Q: The target is a NIL domain-containing protein from Bacteroidota: MKLNLLSCDAQRPDRRAIANCIVAISSNISESLSNELTGILLEGDAVEIEIEDKDTASALRALRKLDIDYEIIE

The starting nanobody is: QVQLQESGGGLVQPGGSLRLSCAASGSDSIIAKMGWYRQAPGKQRELVAAIGRNGITKYADSVKGRFTISRDNAKNTVYLQMNSLKPEDTAVYYCTARLKGRADLYWGQGTQVTVSS

Predicted starting complex, target first:
Amino acid sequence: MKLNLLSCDAQRPDRRAIANCIVAISSNISESLSNELTGILLEGDAVEIEIEDKDTASALRALRKLDIDYEIIE
Amino acid sequence: QVQLQESGGGLVQPGGSLRLSCAASGSDSIIAKMGWYRQAPGKQRELVAAIGRNGITKYADSVKGRFTISRDNAKNTVYLQMNSLKPEDTAVYYCTARLKGRADLYWGQGTQVTVSS
Repeated sequence: MKLNLLSCDAQRPDRRAIANCIVAISSNISESLSNELTGILLEGDAVEIEIEDKDTASALRALRKLDIDYEIIE
Repeated sequence: QVQLQESGGGLVQPGGSLRLSCAASGSDSIIAKMGWYRQAPGKQRELVAAIGRNGITKYADSVKGRFTISRDNAKNTVYLQMNSLKPEDTAVYYCTARLKGRADLYWGQGTQVTVSS
């Protein structure tokens, strides 16, 4: 499943938690790349990630808990 | 659908100021991001400034320090304060909005800003 991460809408975004979440849910994203993607996302630009299909509901819940706005790309 | 109503454009001398406003209406959805683009004759449309619902801003390098974006979430309204205007700021300025959960931008009809002696 591909996701387009659009923004983090939290009043006080947690950069470390976001980066850890992206590493945890993504198929092939390093800590270094996740930190870079988190920075881009926090500036309000979209980033695309791929997540494994087996745990998609859990991954989407984790993103919503962090106030990350996303859209699903087929 | 979201409808965007711009106001505040006009003719101004170099060094002058203008304040653009844009009110969004017509949707139950949360507006996650609002912004301004501009297009001068013969040029590509470019981002001027954007602001998220949480107040995080982004500016084009050419306007940093001169332009300030702000928003009133309760009114779904975005503002662009433009100071120290230069002839190269002359363009049609378009208000934009992005809804929560959608990547597509909604666009206003544009307002003309002309900076000339």

A: Every structure and binding effect described here is computed rather than measured.

Q: Numbering sequentially along each chain, what does changing the nanobody's glycine 52 to leucine do in CDR2?

A: It gives a predicted gain, and this mutant becomes the working design. Gly52 has no lasting contact, whereas leucine rests against the target's Ser7 and Gly44, probably filling empty space. The binder's Lys33 and Lys58 also gain salt bridges to target Asp45 and Glu43, respectively.

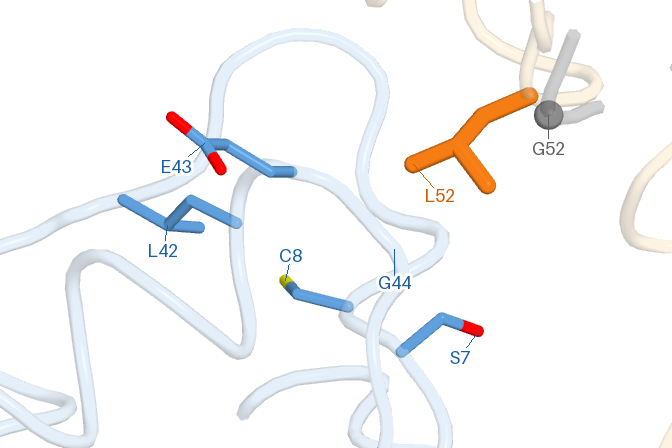
Glycine 52 to leucine, with the old side chain gray, the new one orange, and target residues, including Ser7 and Gly44, blue. Throughout, dashed lines are the polar contacts of just the one model drawn; the discussion ignores those that don't recur across predictions.

Q: What about asparagine 54 to alanine in CDR2, with arginine 98 to lysine and leucine 99 to isoleucine in CDR3?

A: Predicted affinity is far lower, and no reliable binding arrangement emerges. Asn54 hydrogen-bonds to the target backbone at Cys8 and Ala10, which alanine's side chain cannot do. Arg98 lies against target Leu6, hydrogen-bonds to Ser7 and forms a salt bridge with Asp69, a residue the binder's Leu99 only grazes. The blame cannot be assigned to one change.

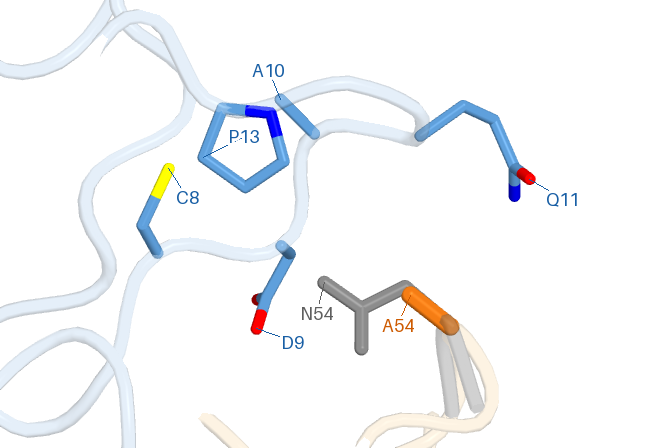
Asparagine 54 to alanine, overlaid on the earlier pose near target Cys8, Asp9 and Ala10.

Q: And arginine 98 to tryptophan alone?

A: That is a large predicted loss, leaving the binder's placement uncertain. Tryptophan offers a broad surface but no positive charge, so it probably cannot replace arginine's combined hold on target Leu6, Ser7 and Asp69.

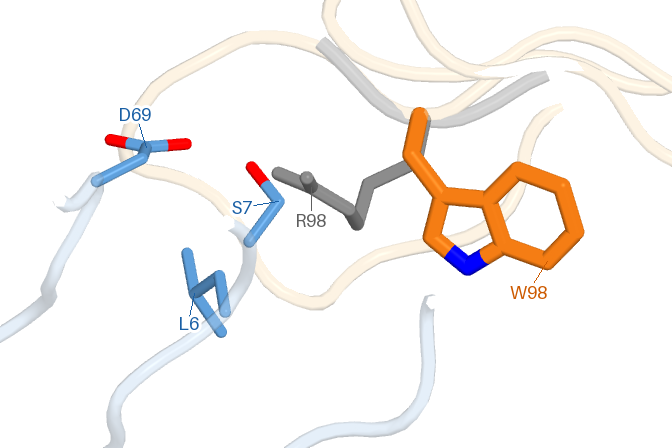
Arginine 98 to tryptophan beside target Leu6, Ser7 and Asp69.

Q: How does leucine 99 to glutamine fare?

A: Predicted affinity is about the same, so the working design keeps leucine. Leu99 only brushes target Asp69 and glutamine makes no persistent contact, suggesting there is little at the interface to lose.

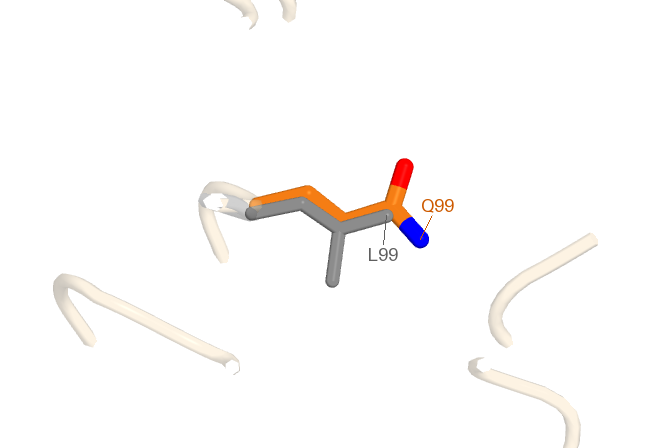
Leucine 99 to glutamine, with no target residue close enough to draw.

Q: Suppose we combine alanine 32 to methionine in CDR1 with glycine 101 to alanine and alanine 103 to leucine in CDR3?

A: The predicted gain is large, and all three enter the working design. Met32 presses against target Asp9 and Asp69, and Leu103 against target Leu6, where the alanines hardly reach. Position 101 keeps its backbone hydrogen bond to Asp69, while the binder's Arg53 replaces its Lys100 as Asp9's salt-bridge partner. Fuller packing by larger nonpolar side chains is a plausible cause, though no change is isolated.

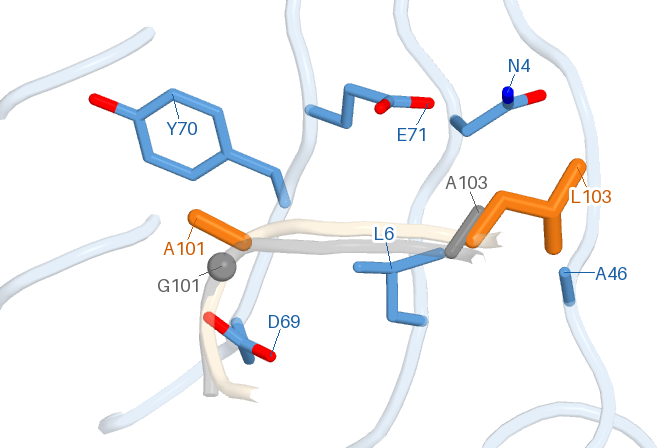
Glycine 101 to alanine and alanine 103 to leucine near target Leu6, Asp69 and Glu71.

Q: From there, what does leucine 103 to proline do?

A: Predicted affinity falls sharply, with no dependable model of the complex. Proline probably gives up leucine's hydrophobic contact with target Leu6, and its ring may also distort the loop's backbone.

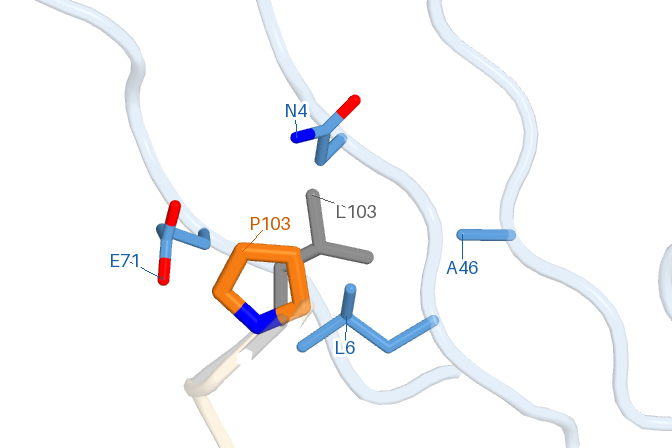
Leucine 103 to proline near target Asn4, Leu6 and Ala46.

Q: Next door in CDR3, what about arginine 102 to tyrosine?

A: A large predicted loss follows, and the binder cannot be placed reliably. Arg102 only skims target Leu6 and Glu71, so direct contacts do not explain it. Losing a positive charge near acidic Glu71 may contribute.

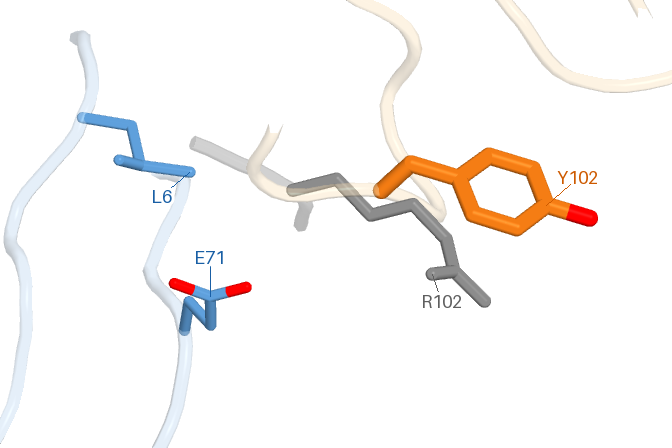
Arginine 102 to tyrosine, overlaid on the earlier pose beside target Leu6 and Glu71.

Q: What happens with leucine 99 to tyrosine, alanine 101 to threonine and leucine 103 to phenylalanine?

A: This mutant has much lower predicted affinity and no trustworthy pose. In the working design, Leu99 and Ala101 sit by target Asp69, and Leu103 meets target Leu6. All three replacements are bulkier, so crowding is possible, but their effects cannot be separated.

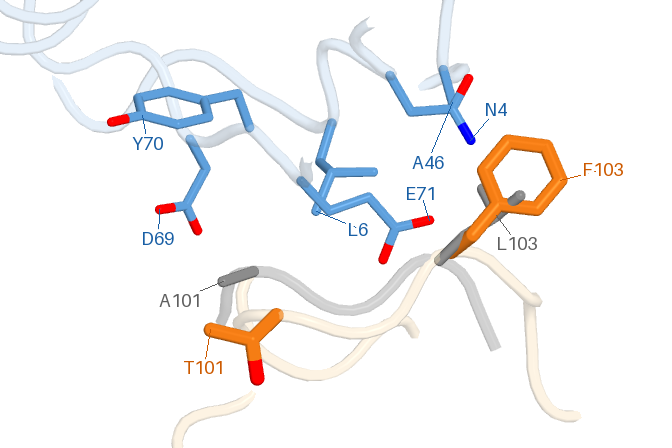
Leucine 103 to phenylalanine and alanine 101 to threonine near target Leu6, Asp69 and Tyr70.

Q: And arginine 98 to glycine?

A: It brings a large predicted loss, with the binding geometry unresolved. Glycine removes the whole side chain that engages target Leu6, Ser7 and Asp69. Together with the tryptophan result, this suggests the site depends on arginine's charge and hydrogen bonding, which bulk cannot replace.

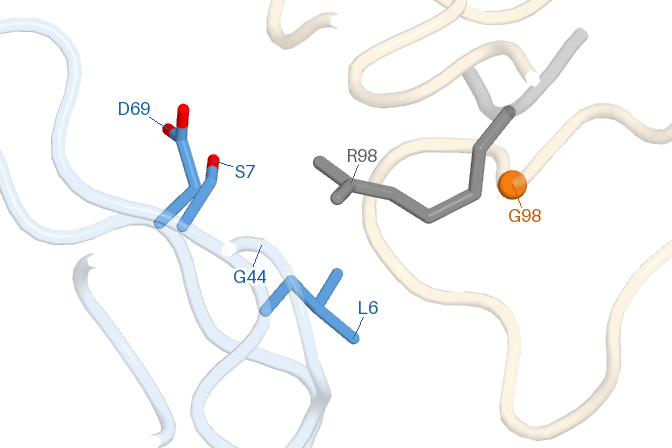
Arginine 98 to glycine beside target Leu6, Ser7 and Asp69.

Q: How about isoleucine 56 to threonine in CDR2, plus lysine 100 to arginine and aspartate 104 to arginine in CDR3?

A: Predicted affinity is higher, making this the working design. Position 56 trades packing against target Pro13 for a light touch on Leu42. Position 100 still grazes target Asp69, and 104 has no stable contact before or after. These contacts do not explain the gain, although added positive charge may suit this acidic surface.

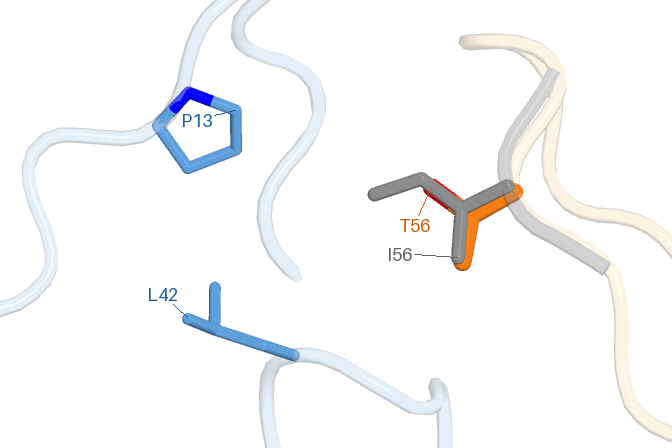
Isoleucine 56 to threonine near target Pro13 and Leu42.

Q: What comes of methionine 32 to alanine, arginine 100 to serine and alanine 101 to glycine?

A: The predicted loss is large, and no convincing complex forms in the model. The changes remove the methionine that lies against target Asp9 and Asp69, take a positive charge from near Asp69, and may loosen the backbone that bonds to it. Any of these could matter.

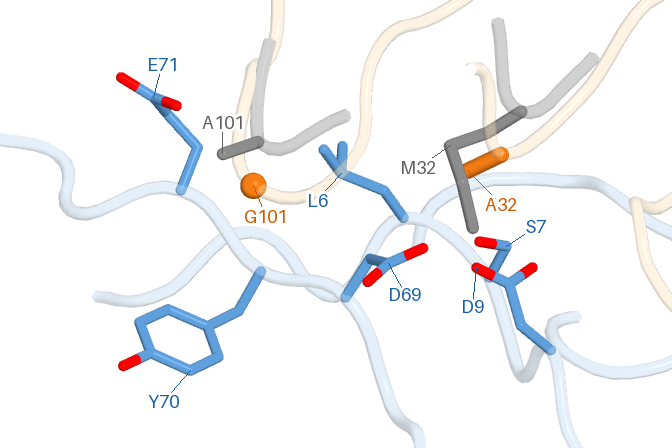
Alanine 101 to glycine and methionine 32 to alanine near target Asp9 and Asp69.

Q: And arginine 100 to histidine by itself?

A: Predicted affinity drops steeply, and the pose becomes uncertain. Arg100's faint contact with target Asp69 hardly accounts for that. Lysine and arginine both serve in working designs while histidine is mostly neutral, so charge may be what counts.

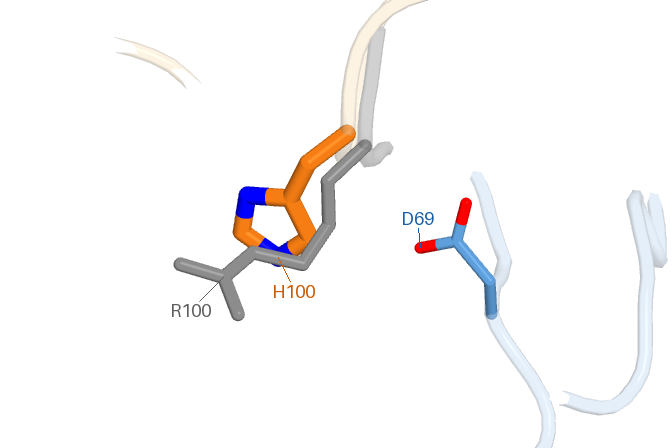
Arginine 100 to histidine, overlaid on the earlier pose beside target Asp69.

Q: What about leucine 52 to phenylalanine, leucine 99 to tyrosine and alanine 101 to proline?

A: Together they give a large predicted loss, without a reliable structure. Proline lacks a backbone amide hydrogen, which could break position 101's bond to target Asp69. The aromatic rings might also fit poorly where Leu52 meets target Ser7 and Gly44, or where Leu99 brushes Asp69.

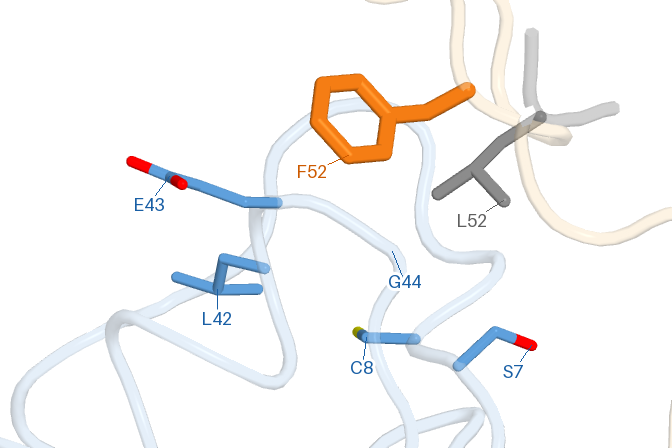
Leucine 52 to phenylalanine near target Ser7, Cys8 and Gly44.

Q: How do methionine 32 to serine, threonine 56 to arginine and arginine 104 to aspartate fare together?

A: Predicted affinity is far lower. Arg56 adds packing and a hydrogen bond to the backbone of target Leu42, but Ser32 keeps only a trace of methionine's contacts, at target Asp69. Position 104 still has no steady partner. The binder's Arg53 loses its bridge to Asp9, and its Arg98 exchanges bonds with Ser7 and Asp69 for hydrogen bonds to the target backbone at Leu6 and Gly44. The new contacts apparently cannot offset the lost packing and salt bridges.

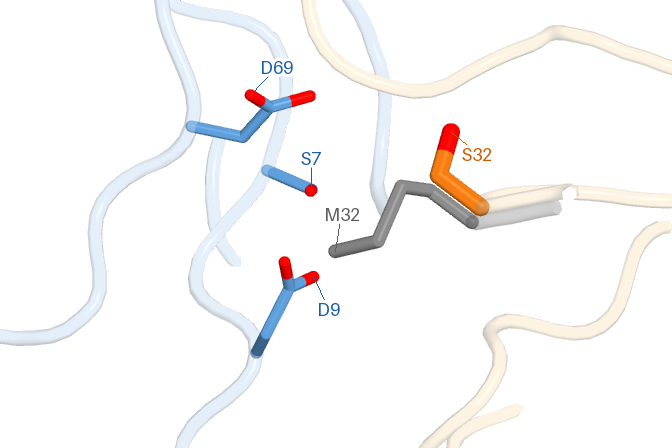
Methionine 32 to serine near target Ser7, Asp9 and Asp69.

Q: What about lysine 33 to arginine in CDR1, arginine 53 to lysine in CDR2 and alanine 101 to histidine?

A: The result is a large predicted loss. Arg33 preserves the bonds to target Gly44 and Asp45, and His101 adds a hydrogen bond to target Asp69 alongside the backbone one. However, Lys53 drops the salt bridge to target Asp9, and the binder's Met32 comes off Asp69. Those losses may outweigh the added bond; keeping a charge need not keep its contact.

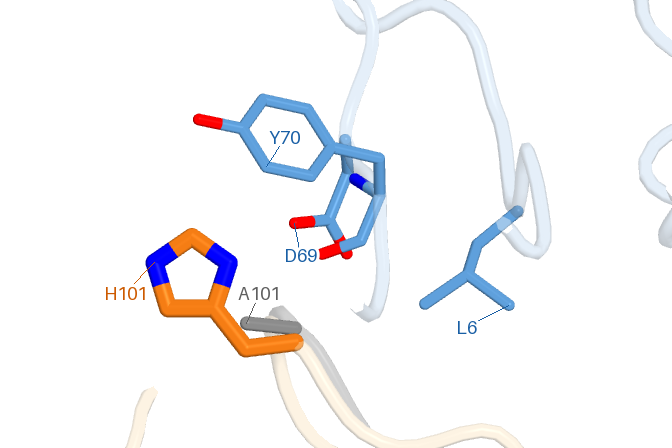
Alanine 101 to histidine beside target Leu6, Asp69 and Tyr70.

Q: What does leucine 52 to phenylalanine do alone?

A: It lowers predicted affinity greatly. Phenylalanine still meets target Gly44 but loses Ser7, and the binder's Lys33 loses both its hydrogen bond to Gly44's backbone and its salt bridge to Asp45. The ring seems too bulky for a space that leucine fills and glycine leaves empty.

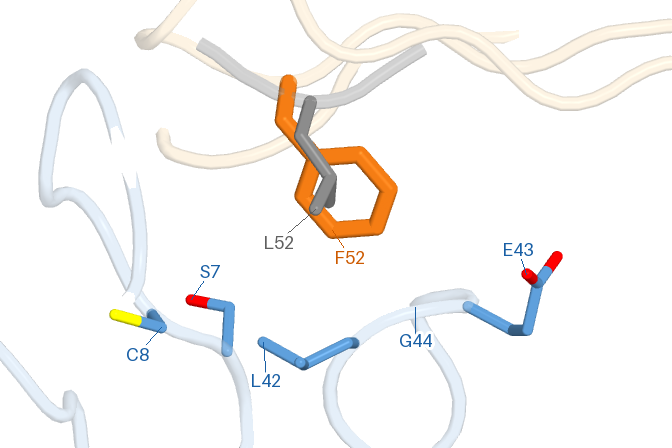
Leucine 52 to phenylalanine beside target Ser7, Glu43 and Gly44.

Q: And arginine 102 to tyrosine in the current working design?

A: Again the predicted loss is large, with no dependable pose. The arginines now at 100 and 104 do not compensate, and Arg102's slight contacts with target Leu6 and Glu71 still leave the effect unexplained.

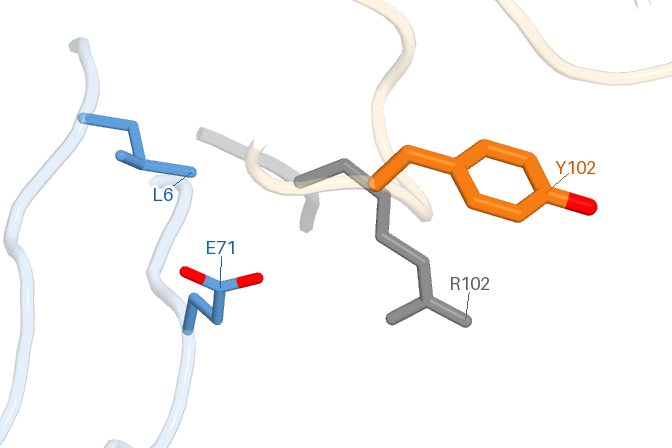
Arginine 102 to tyrosine, superimposed on the earlier pose near target Leu6 and Glu71.

Q: What happens with leucine 99 to phenylalanine, arginine 100 to serine and leucine 103 to aspartate?

A: Predicted affinity is much lower, and the binder's position is unclear. Leu99 and Arg100 lightly touch target Asp69, while Leu103 rests on target Leu6. Swapping that hydrophobic partner for an acid while removing a positive charge probably suits this surface poorly, though each change's share is unknown.

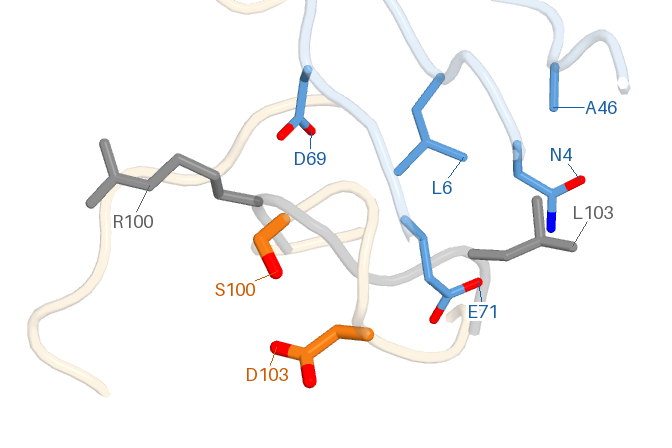
Leucine 103 to aspartate and arginine 100 to serine, overlaid on the earlier pose near target Leu6, Asp69 and Glu71.

Q: Which design comes out best overall?

A: The working design carrying Met32, Leu52, Thr56, Arg100, Ala101, Leu103 and Arg104. It has a confidently modelled interface and far higher predicted affinity than the start.

Its sequence is: QVQLQESGGGLVQPGGSLRLSCAASGSDSIIMKMGWYRQAPGKQRELVAAILRNGTTKYADSVKGRFTISRDNAKNTVYLQMNSLKPEDTAVYYCTARLRARLRLYWGQGTQVTVSS

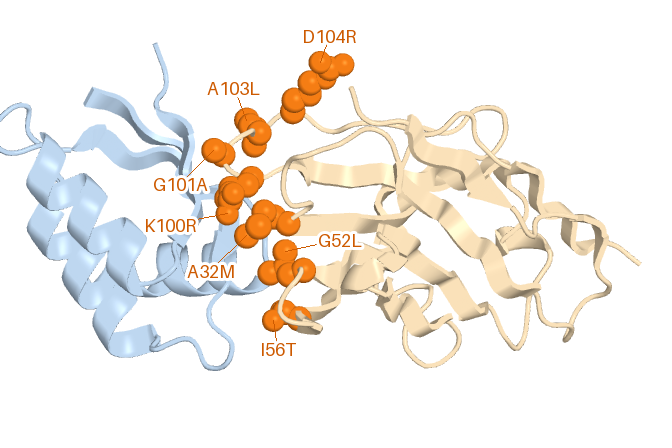
The whole final complex, with the target pale blue, the binder pale orange and side chains that differ from the start as orange spheres.

Q: So what does this target want from a binder?

A: The predictions favor positive side chains facing its aspartates: the binder's Arg98 at Asp69, Arg53 at Asp9, and Lys33 and Lys58 at Asp45. Hydrogen bonds complete the polar network, from Asn54 to the target backbone and from Ala101's backbone to Asp69. They also favor flexible nonpolar packing, with Met32 against target Asp9 and Asp69, Leu52 against Ser7 and Gly44, and Leu103 against Leu6.

They disfavor replacing the binder's Arg98, enlarging Leu52 to phenylalanine or putting proline at 103, and, on evidence from combined changes only, shrinking Met32. They also favor keeping binder positions 100 and 102 positive, even though both make little direct contact.